# Fitting a minibinder to a Nocardioides protein

The surface covered by the binder consists mainly of beta strands and nearby loops, with both hydrophobic and charged side chains. It belongs to an unannotated Nocardioides protein, possibly to a single domain of it. Every structure and outcome here is computed, and none rests on a binding measurement.

Target: MAGRELGRADDGSWLICLVDIGDDGPLPSRSGVRRLLTVVDGPVLGIDVAGATHVLEPHRPFGVPADAVVVASVPEGPVRVLDVVVDDPVEPFVTVLELGRSSVLPLAGDQVAHVIKGTESPDVVTGPGEVSGRCTVAVVTLQRP

Starting binder, 63 residues: MEEEIFILKPKKSEDGRYYVNFTYEIGDEIVKIYFYPDDPPEYLKIVYRIEGGKNVFRLFPIR

Computed backbone of the complex, before any changes:
Amino acid sequence: MAGRELGRADDGSWLICLVDIGDDGPLPSRSGVRRLLTVVDGPVLGIDVAGATHVLEPHRPFGVPADAVVVASVPEGPVRVLDVVVDDPVEPFVTVLELGRSSVLPLAGDQVAHVIKGTESPDVVTGPGEVSGRCTVAVVTLQRP
Amino acid sequence: MEEEIFILKPKKSEDGRYYVNFTYEIGDEIVKIYFYPDDPPEYLKIVYRIEGGKNVFRLFPIR
């Protein structure tokens, strides 16, 4: 299991990573924080949380409560997961967009984008900034009250 | 400068998960937006505007 950090808050309130999962096994534990898991590459991720089994399809975020033990499985092969870790009061949202060649997605300062599939855009854009052109992009919004 | 605003309430699917699926056709291009909040906001606001000949989309989860 290998990870890459895409960004983190200066005050420690959020962390965004890309995680490659190639084998069955527990995900690293994170105490006191919530996670929002999104498959961004590969077929499906199976997870067991609190004795319940869930199948995470690509581009559909799934929330994991604080202190939950998560056991991952890759029944159809390796996946890449966008792992958004947050502490109060941050409210995370992951939105997946398919942009056209003439489209632009400006990012506010509370947003981080990961370009999943696209041409020559940087694969991570931290707001303020923008993503443009034909691509599939996951936008993480890290909203504060 | 013309602006189009969409205020979309997340719907609850049969599996209990909230979602907004949004498709917008612009000529021969299609933009798709998939919003699946774990803890849903009251609305997803999408603002579309043409700026400098480009199709500009901005997203705002609204509590």
């Amino acid at each position: 299991m290998a990870g890459r950090e895409l960004g983190r808050a200066d005050d420690g309130s959020w962390l965004i990573c890309l995680v490659d999962i190639g084998d069955d096994g527990p995900l690293p534990s994170r105490s006191g924080v919530r996670r929002l898991l999104t498959v961004v590459d590969g077929p499906v991720l199976g997870i067991d949380v609190a004795g319940a089994t869930h199948v995470l399809e690509p581009h559909r975020p799934f929330g994991v409560p604080a202190d939950a033990v998560v056991v991952a499985s890759v029944p159809e092969g390796p996946v890449r997961v966008l792992d958004v870790v947050v502490d109060d009061p941050v409210e995370p949202f992951v939105t997946v967009l398919e942009l056209g060649r003439s489209s632009v997605l400006p990012l506010a300062g509370d947003q981080v984008a990961h370009v999943i599939k696209g041409t020559e855009s940087p694969d991570v854009v931290t707001g303020p900034g923008e993503v443009s052109g034909r691509c599939t992009v996951a936008v993480v919004t890290l909203q504060r009250p | 400068m013309e602006e189009e605003i969409f205020i979309l309430k997340p719907k609850k699917s049969e599996d209990g998960r909230y979602y907004v699926n949004f498709t917008y056709e612009i000529g021969d291009e299609i933009v798709k937006i998939y919003f699946y909040p774990d803890d849903p906001p009251e609305y997803l606001k999408i603002v579309y505007r043409i700026e400098g000949g480009k199709n500009v989309f901005r997203l705002f989860p609204i509590r």

Each variant makes one or more swaps in the template, the best binder so far. Swaps are carried forward only where stated.

## 1. P37→I

Binder P37, in a loop, rests on target F93. How does isoleucine fare?

Prediction: The variant scores below the template. I37 still touches F93, but binder D38 stops packing on target G63. Proline's rigidity may help shape this loop.

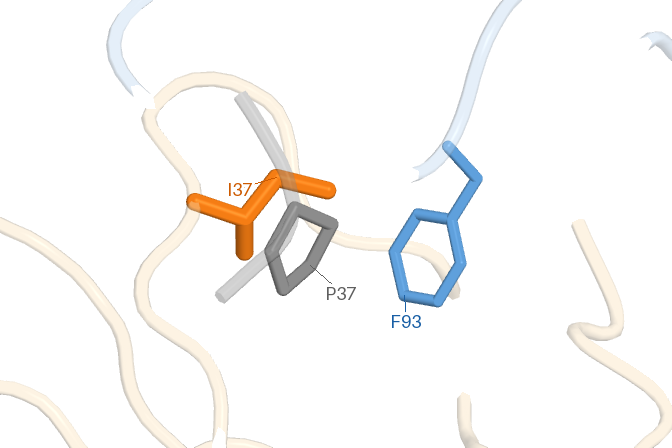
P37→I near target F93, with the old side chain gray, the new one orange and target residues blue. Only one of the repeated predictions is pictured each time, with dashes for its possible hydrogen bonds; only those that persist from model to model count as bonds in the text.

## 2. N55→I

Binder strand residue N55 forms backbone hydrogen bonds with target S102 and V104. What does a branched hydrocarbon do here?

Prediction: Predicted affinity is much lower. The backbone bonds persist, while binder E29 loses its salt bridge to target R101. Isoleucine may fit these polar surroundings poorly.

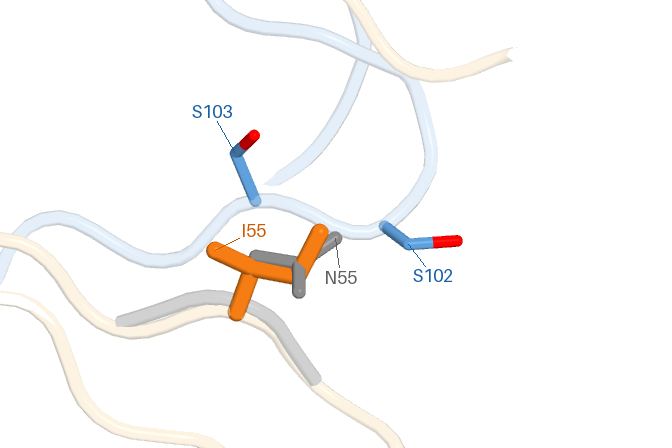
N55→I near target S102 and S103.

## 3. N55→R

What if the same asparagine, paired with target S102 and V104, becomes a long, positive arginine?

Prediction: The calculation disfavors it. R55 keeps the backbone bonds and adds packing on S102, so polarity alone seems insufficient here.

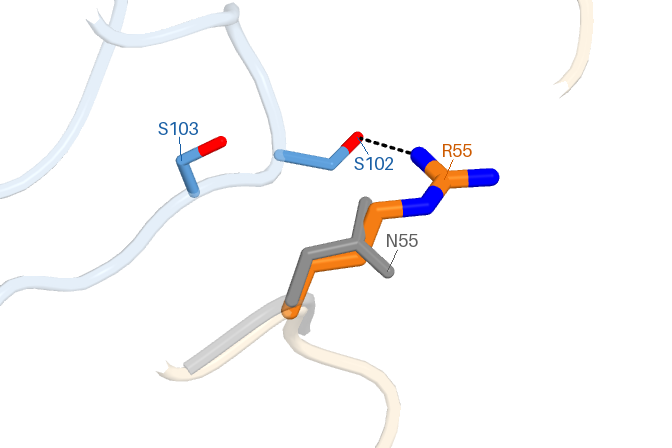
N55→R near target S102 and S103.

## 4. R17→E, Y36→K

Binder R17 lies against target R60, a like charge, and binder Y36 packs on target R60 and P61. Does rearranging the charges help?

Prediction: Predicted affinity is lower. E17 only grazes target F62, K36 sits against R60, and binder D38 loses its hydrogen bond to target G63. The repulsion has probably just moved, at the cost of an aromatic ring.

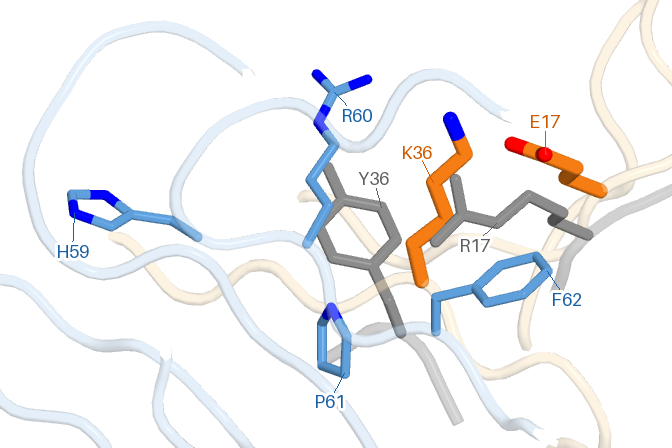
R17→E and Y36→K near target H59, R60, P61 and F62.

## 5. V31→Q

Binder strand residue V31 only brushes target E98, L99, G100 and S103. What does glutamine offer?

Prediction: It scores below the template, although Q31 hydrogen-bonds to target S103 and the G100 backbone. These bonds may not repay the cost of shedding water and losing a good strand former.

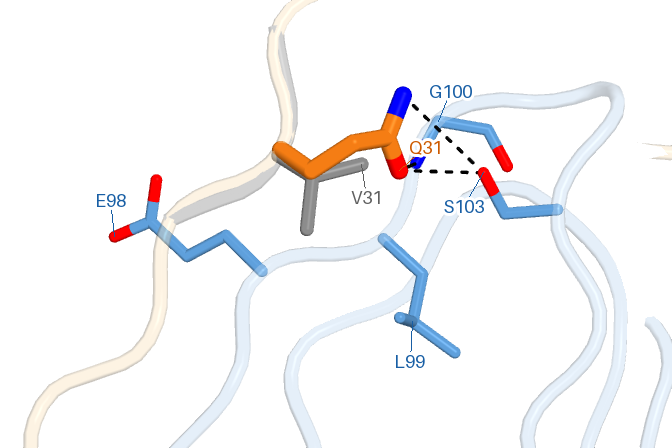
V31→Q near target E98, L99, G100 and S103.

## 6. V56→T, R58→M, R63→P

Binder V56 and R58 pack on target P106, and the binder's last residue, R63, forms a salt bridge with target E91. How do three swaps along this stretch fare?

Prediction: The set is disfavored by the calculation. T56 and M58 still meet P106, but P63 merely skims target Q143. The missing salt bridge is a plausible cause, though it is not isolated.

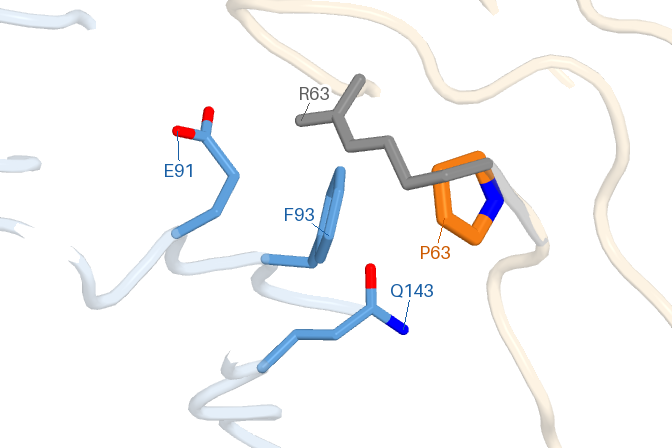
R63→P near target E91, F93 and Q143.

## 7. E29→Y, V31→I, P61→A

Binder E29 packs along target G100 to S102, with a salt bridge to R101 and hydrogen bonds to S102. Binder V31 makes only light contact, and binder P61 touches target F93 and bonds to Q143 through its backbone. What follows from replacing all three?

Prediction: Predicted affinity is lower. I31 gains packing on target L97 and L99, and A61 keeps proline's contacts, but Y29 only leans on R101. Binder R63 also loses its salt bridge. The lost polar bonds may outweigh the added packing.

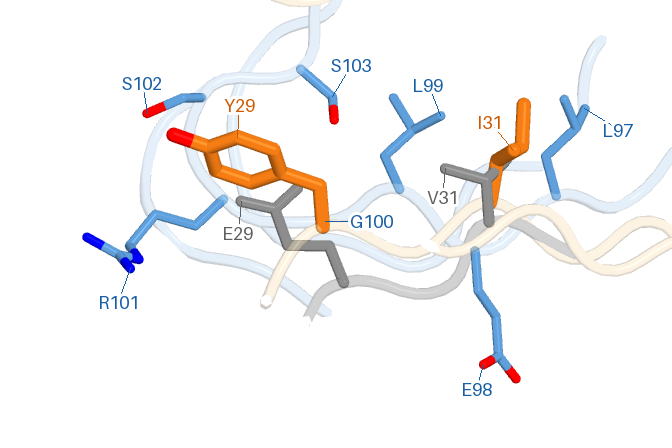
E29→Y and V31→I near target residues L97 through S103.

## 8. R17→V, E29→Y

Binder R17 crowds positive target R60, while binder E29 grips the target's G100 to S102 loop. What happens without either charge?

Prediction: This variant scores below the template. V17 has no lasting contact, Y29 hardly reaches G100, and binder Y34 stops packing on target V96 and E98. Any relief from repulsion appears too small to offset this.

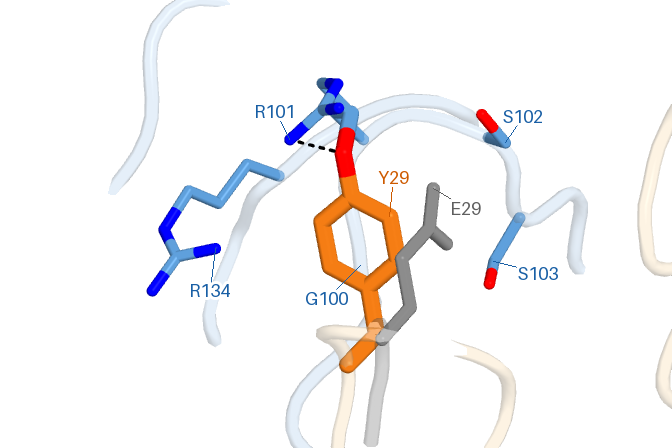
E29→Y near target G100, R101, S102, S103 and R134.

## 9. E29→R, K32→R

Binder E29 pairs with target R101, and binder K32 packs on target E98 and bonds to its backbone. How do two arginines compare?

Prediction: They are strongly disfavored by the calculation. Both make only glancing contact, the E98 backbone pairing disappears, and binder D28 loses its own salt bridge to R101. Reversing the charge near R101 may unseat the strand.

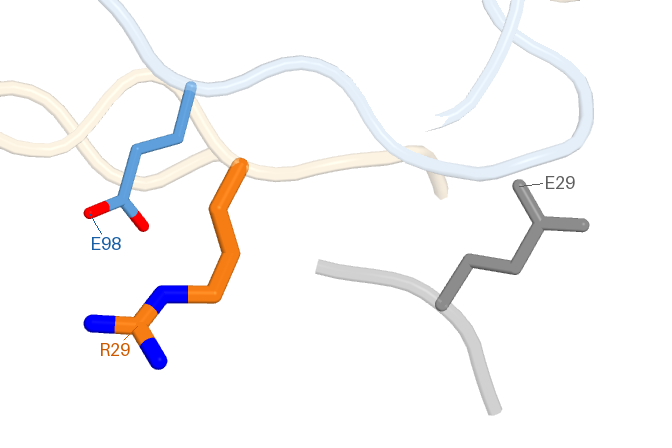
E29→R near target E98, with the old binder laid onto the new pose.

## 10. Y34→I, D38→P, P41→A

Binder Y34 bonds to the target V96 backbone and packs on V96 and E98. Binder D38 hydrogen-bonds to target G63, and binder P41 touches target F93. How much do these side chains matter?

Prediction: Predicted affinity is about the same, and the template stays. I34 keeps only the backbone bond, and P38 and A41 lose contact. New contacts may compensate, including binder E42 on target F93 and binder L59 on target L105 and Q111.

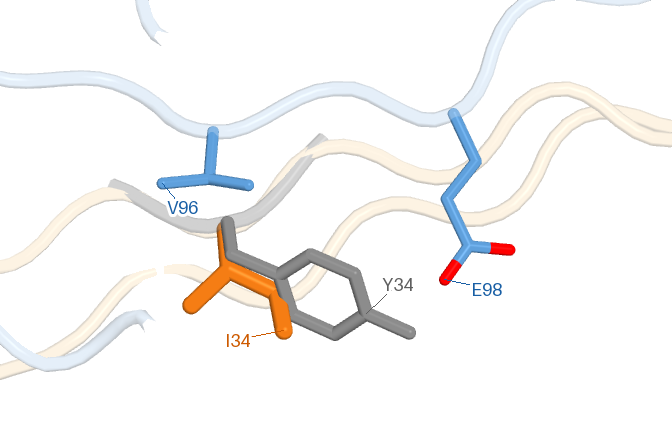
Y34→I near target V96 and E98.

## 11. N55→A

Binder N55 pairs with target S102 and V104 through its backbone. Is a methyl side chain enough?

Prediction: Alanine scores below the template. The pairing survives, but binder E29 no longer packs on S102. All three replacements keep these backbone bonds, so asparagine's short, polar side chain may support the local geometry in a way the contacts do not reveal.

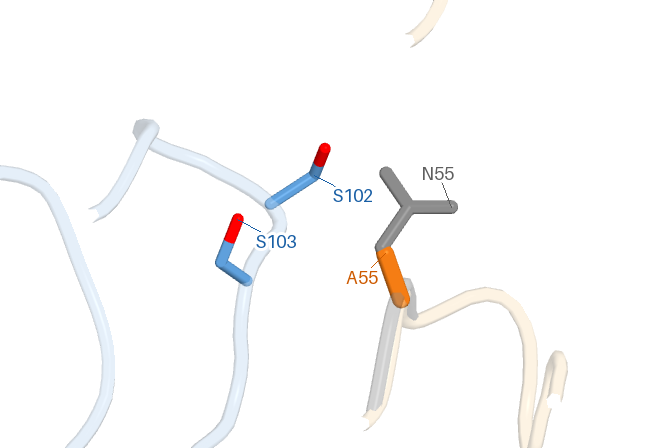
N55→A near target S102 and S103.

## 12. K32→I, I33→K

Binder K32 pairs with target E98, and binder I33 packs on target L97. What if they trade places?

Prediction: Predicted affinity is far lower. The binder shifts, with I32 on target T95 and K33 bonded to the V96 backbone. Neighboring side chains point to opposite faces of a strand, so the exchange probably upsets the match between hydrophobic faces.

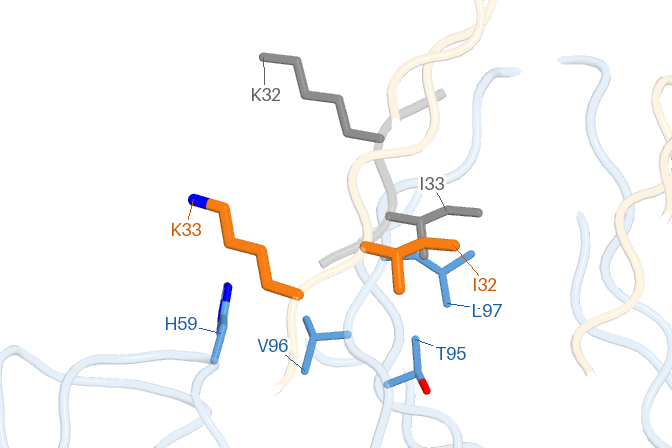
K32→I and I33→K near target H59, T95, V96 and L97, with the old binder laid onto the new pose.

## 13. E29→H, V31→H

Binder E29 bonds to target R101 and S102, with binder V31 lightly touching nearby. What do two histidines do?

Prediction: The variant scores far below the template. The model cannot place the binder reliably, so no new contacts can be trusted. Losing the negative charge may contribute.

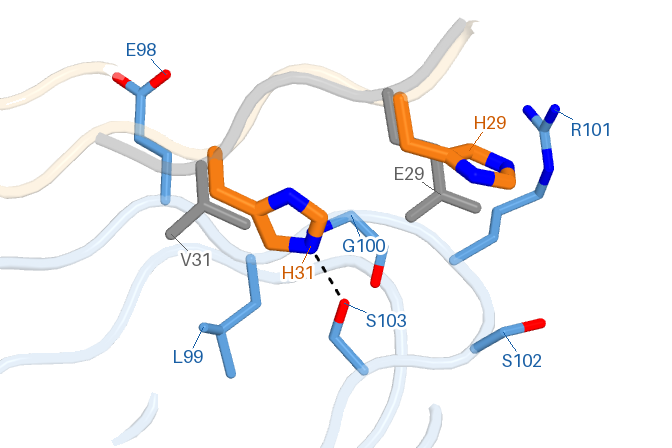
E29→H and V31→H near target residues E98 through S103.

## 14. Y34→S, D38→E

Binder Y34 covers target V96 and E98, and binder D38 meets target G63. How do a small serine and a longer acid fare?

Prediction: The pair is favored by the calculation and becomes the template. S34 keeps the V96 backbone bond, and E38 keeps the G63 contacts. Binder L59 gains packing on target L105, but it does so in many disfavored variants too. The ring at 34 seems dispensable, though neither swap can take sole credit.

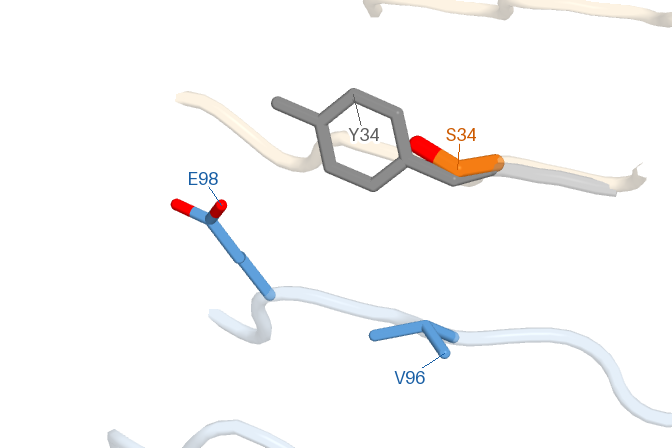
Y34→S near target V96 and E98.

## 15. L59→V

Binder strand residue L59 packs on target T95, L97 and L105, and its backbone bonds to target Q111. What does a shorter side chain do?

Prediction: Predicted affinity is much higher, and this becomes the template. V59 retains only the Q111 bond, so the contacts do not explain the gain. Valine's preference for strands, or relief of crowding, might.

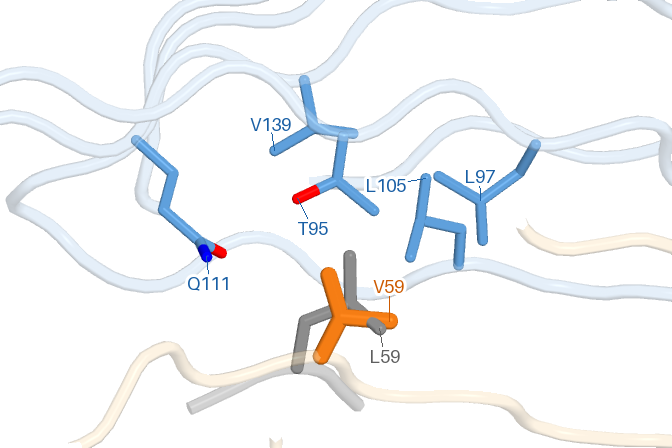
L59→V near target T95, L97, L105, Q111 and V139.

## 16. R17→E, E29→A, E38→R

Binder R17 adjoins target R60, binder E29 holds target R101 and S102, and binder E38 packs on target F62 and bonds to G63. How does this charge pattern fare?

Prediction: The calculation strongly disfavors it. E17 and A29 make no stable contact, R38 only brushes G63, and binder D28 loses its salt bridge to R101. Weakening both loop attachments at once is a likely cause.

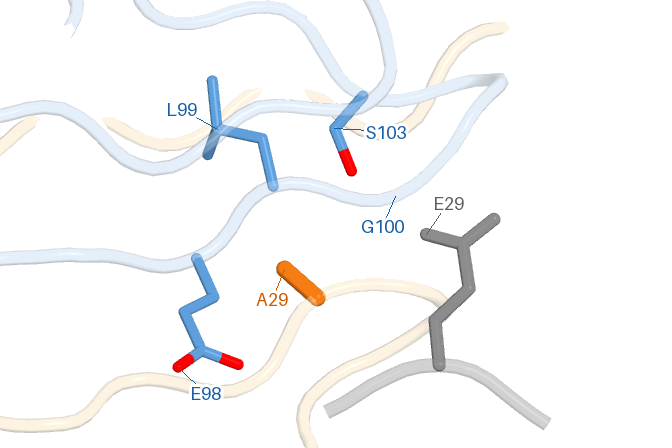
E29→A near target E98, L99, G100 and S103, with the old binder laid onto the new pose.

## 17. F35→L

Binder strand residue F35 spans target F93, V94 and T95. Can leucine do the same job?

Prediction: It scores far below the template. L35 reaches only F93, suggesting that this patch needs the broad aromatic ring.

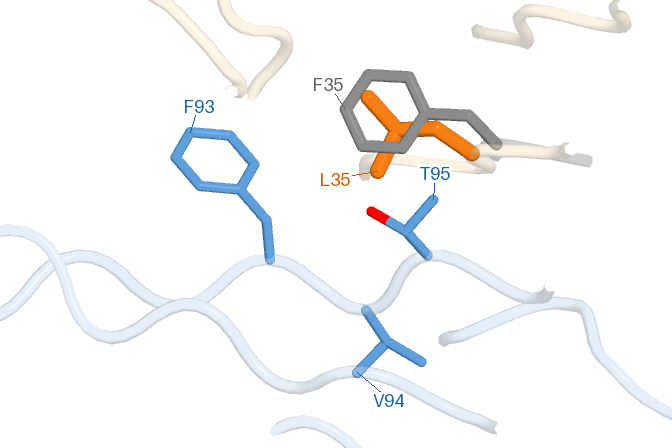
F35→L near target F93, V94 and T95.

## 18. Y36→W, E42→V, R58→F

Binder Y36 lies on target R60, binder E42 has no consistent contact, and binder R58 packs on target P106. What do more hydrophobic side chains bring?

Prediction: Predicted affinity is higher, and all three enter the template. W36 and F58 keep the same partners, V42 reaches target F93, and binder L44 and V59 gain packing on target T95. Rings generally stack well on arginine and proline, but the individual contributions are unresolved.

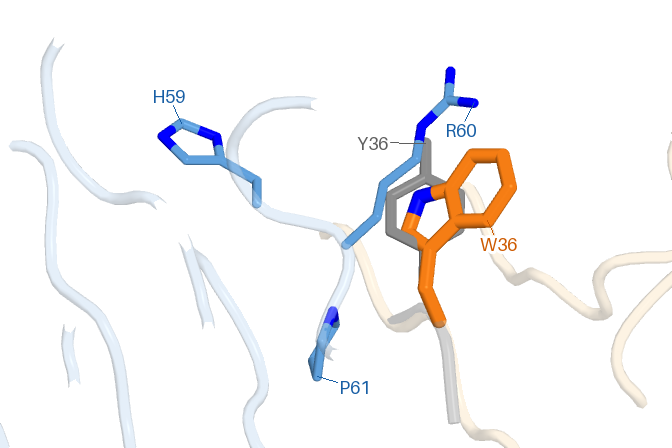
Y36→W near target H59, R60 and P61.

## 19. R17→E, E29→F, R63→E

Binder R17 now bonds to the target P61 backbone, binder E29 to target S102, and binder R63 to target E91. What is the effect of replacing them together?

Prediction: The variant scores below the template. E17 forms a salt bridge with target R60, but F29 scarcely touches R101 and E63 loses contact. The new ion pair apparently cannot cover those losses.

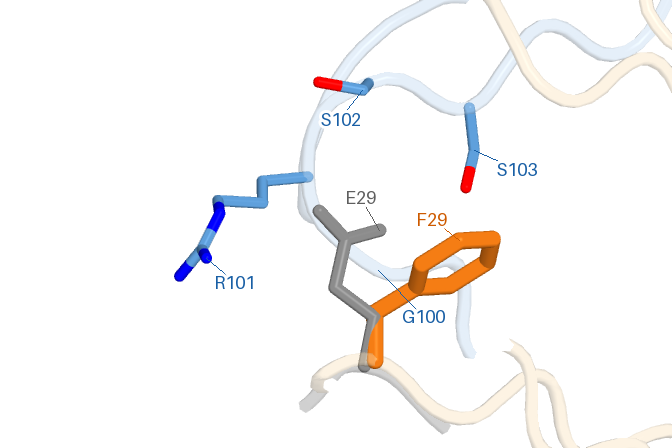
E29→F near target G100, R101, S102 and S103.

## The resulting binder

Variant 18 is the best overall, carrying Y34→S, Y36→W, D38→E, E42→V, R58→F and L59→V. Its predicted affinity is much higher than that of the starting binder, and its interface is modelled with confidence.

Final binder: MEEEIFILKPKKSEDGRYYVNFTYEIGDEIVKISFWPEDPPVYLKIVYRIEGGKNVFFVFPIR

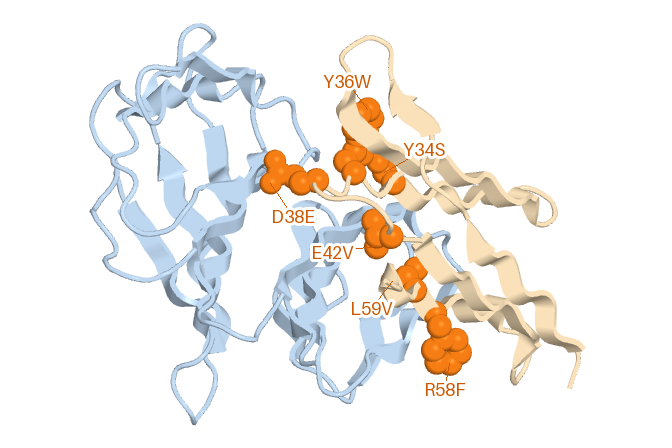
The final complex, with the target pale blue, the binder pale orange and side chains that differ from the start as orange spheres.

## What this target wants

The predictions favor two binder strands paired with the target's backbone: positions 32 and 34 with target E98 and V96, and positions 55 and 57 with target S102 and V104. Binder I33 should stay hydrophobic, facing target L97.

Single swaps give the clearest guidance. The calculation prefers phenylalanine to leucine at binder 35, over target F93 and T95, and valine to leucine at 59. It also favors keeping asparagine at 55, proline at 37 and valine rather than glutamine at 31.

Combined swaps give more tentative support to binder E29 at the target's R101 and S102 loop, E38 at target G63, and R63 opposite target E91. The same holds for a small residue at binder 34, aromatic rings at 36 and 58 against target R60 and P106, and valine at 42 beside target F93.

Avoid disturbing the strand's polar and hydrophobic alternation or giving up binder E29, whose replacement always accompanies lower predicted affinity. An extra hydrogen bond or salt bridge does not by itself make a favored design.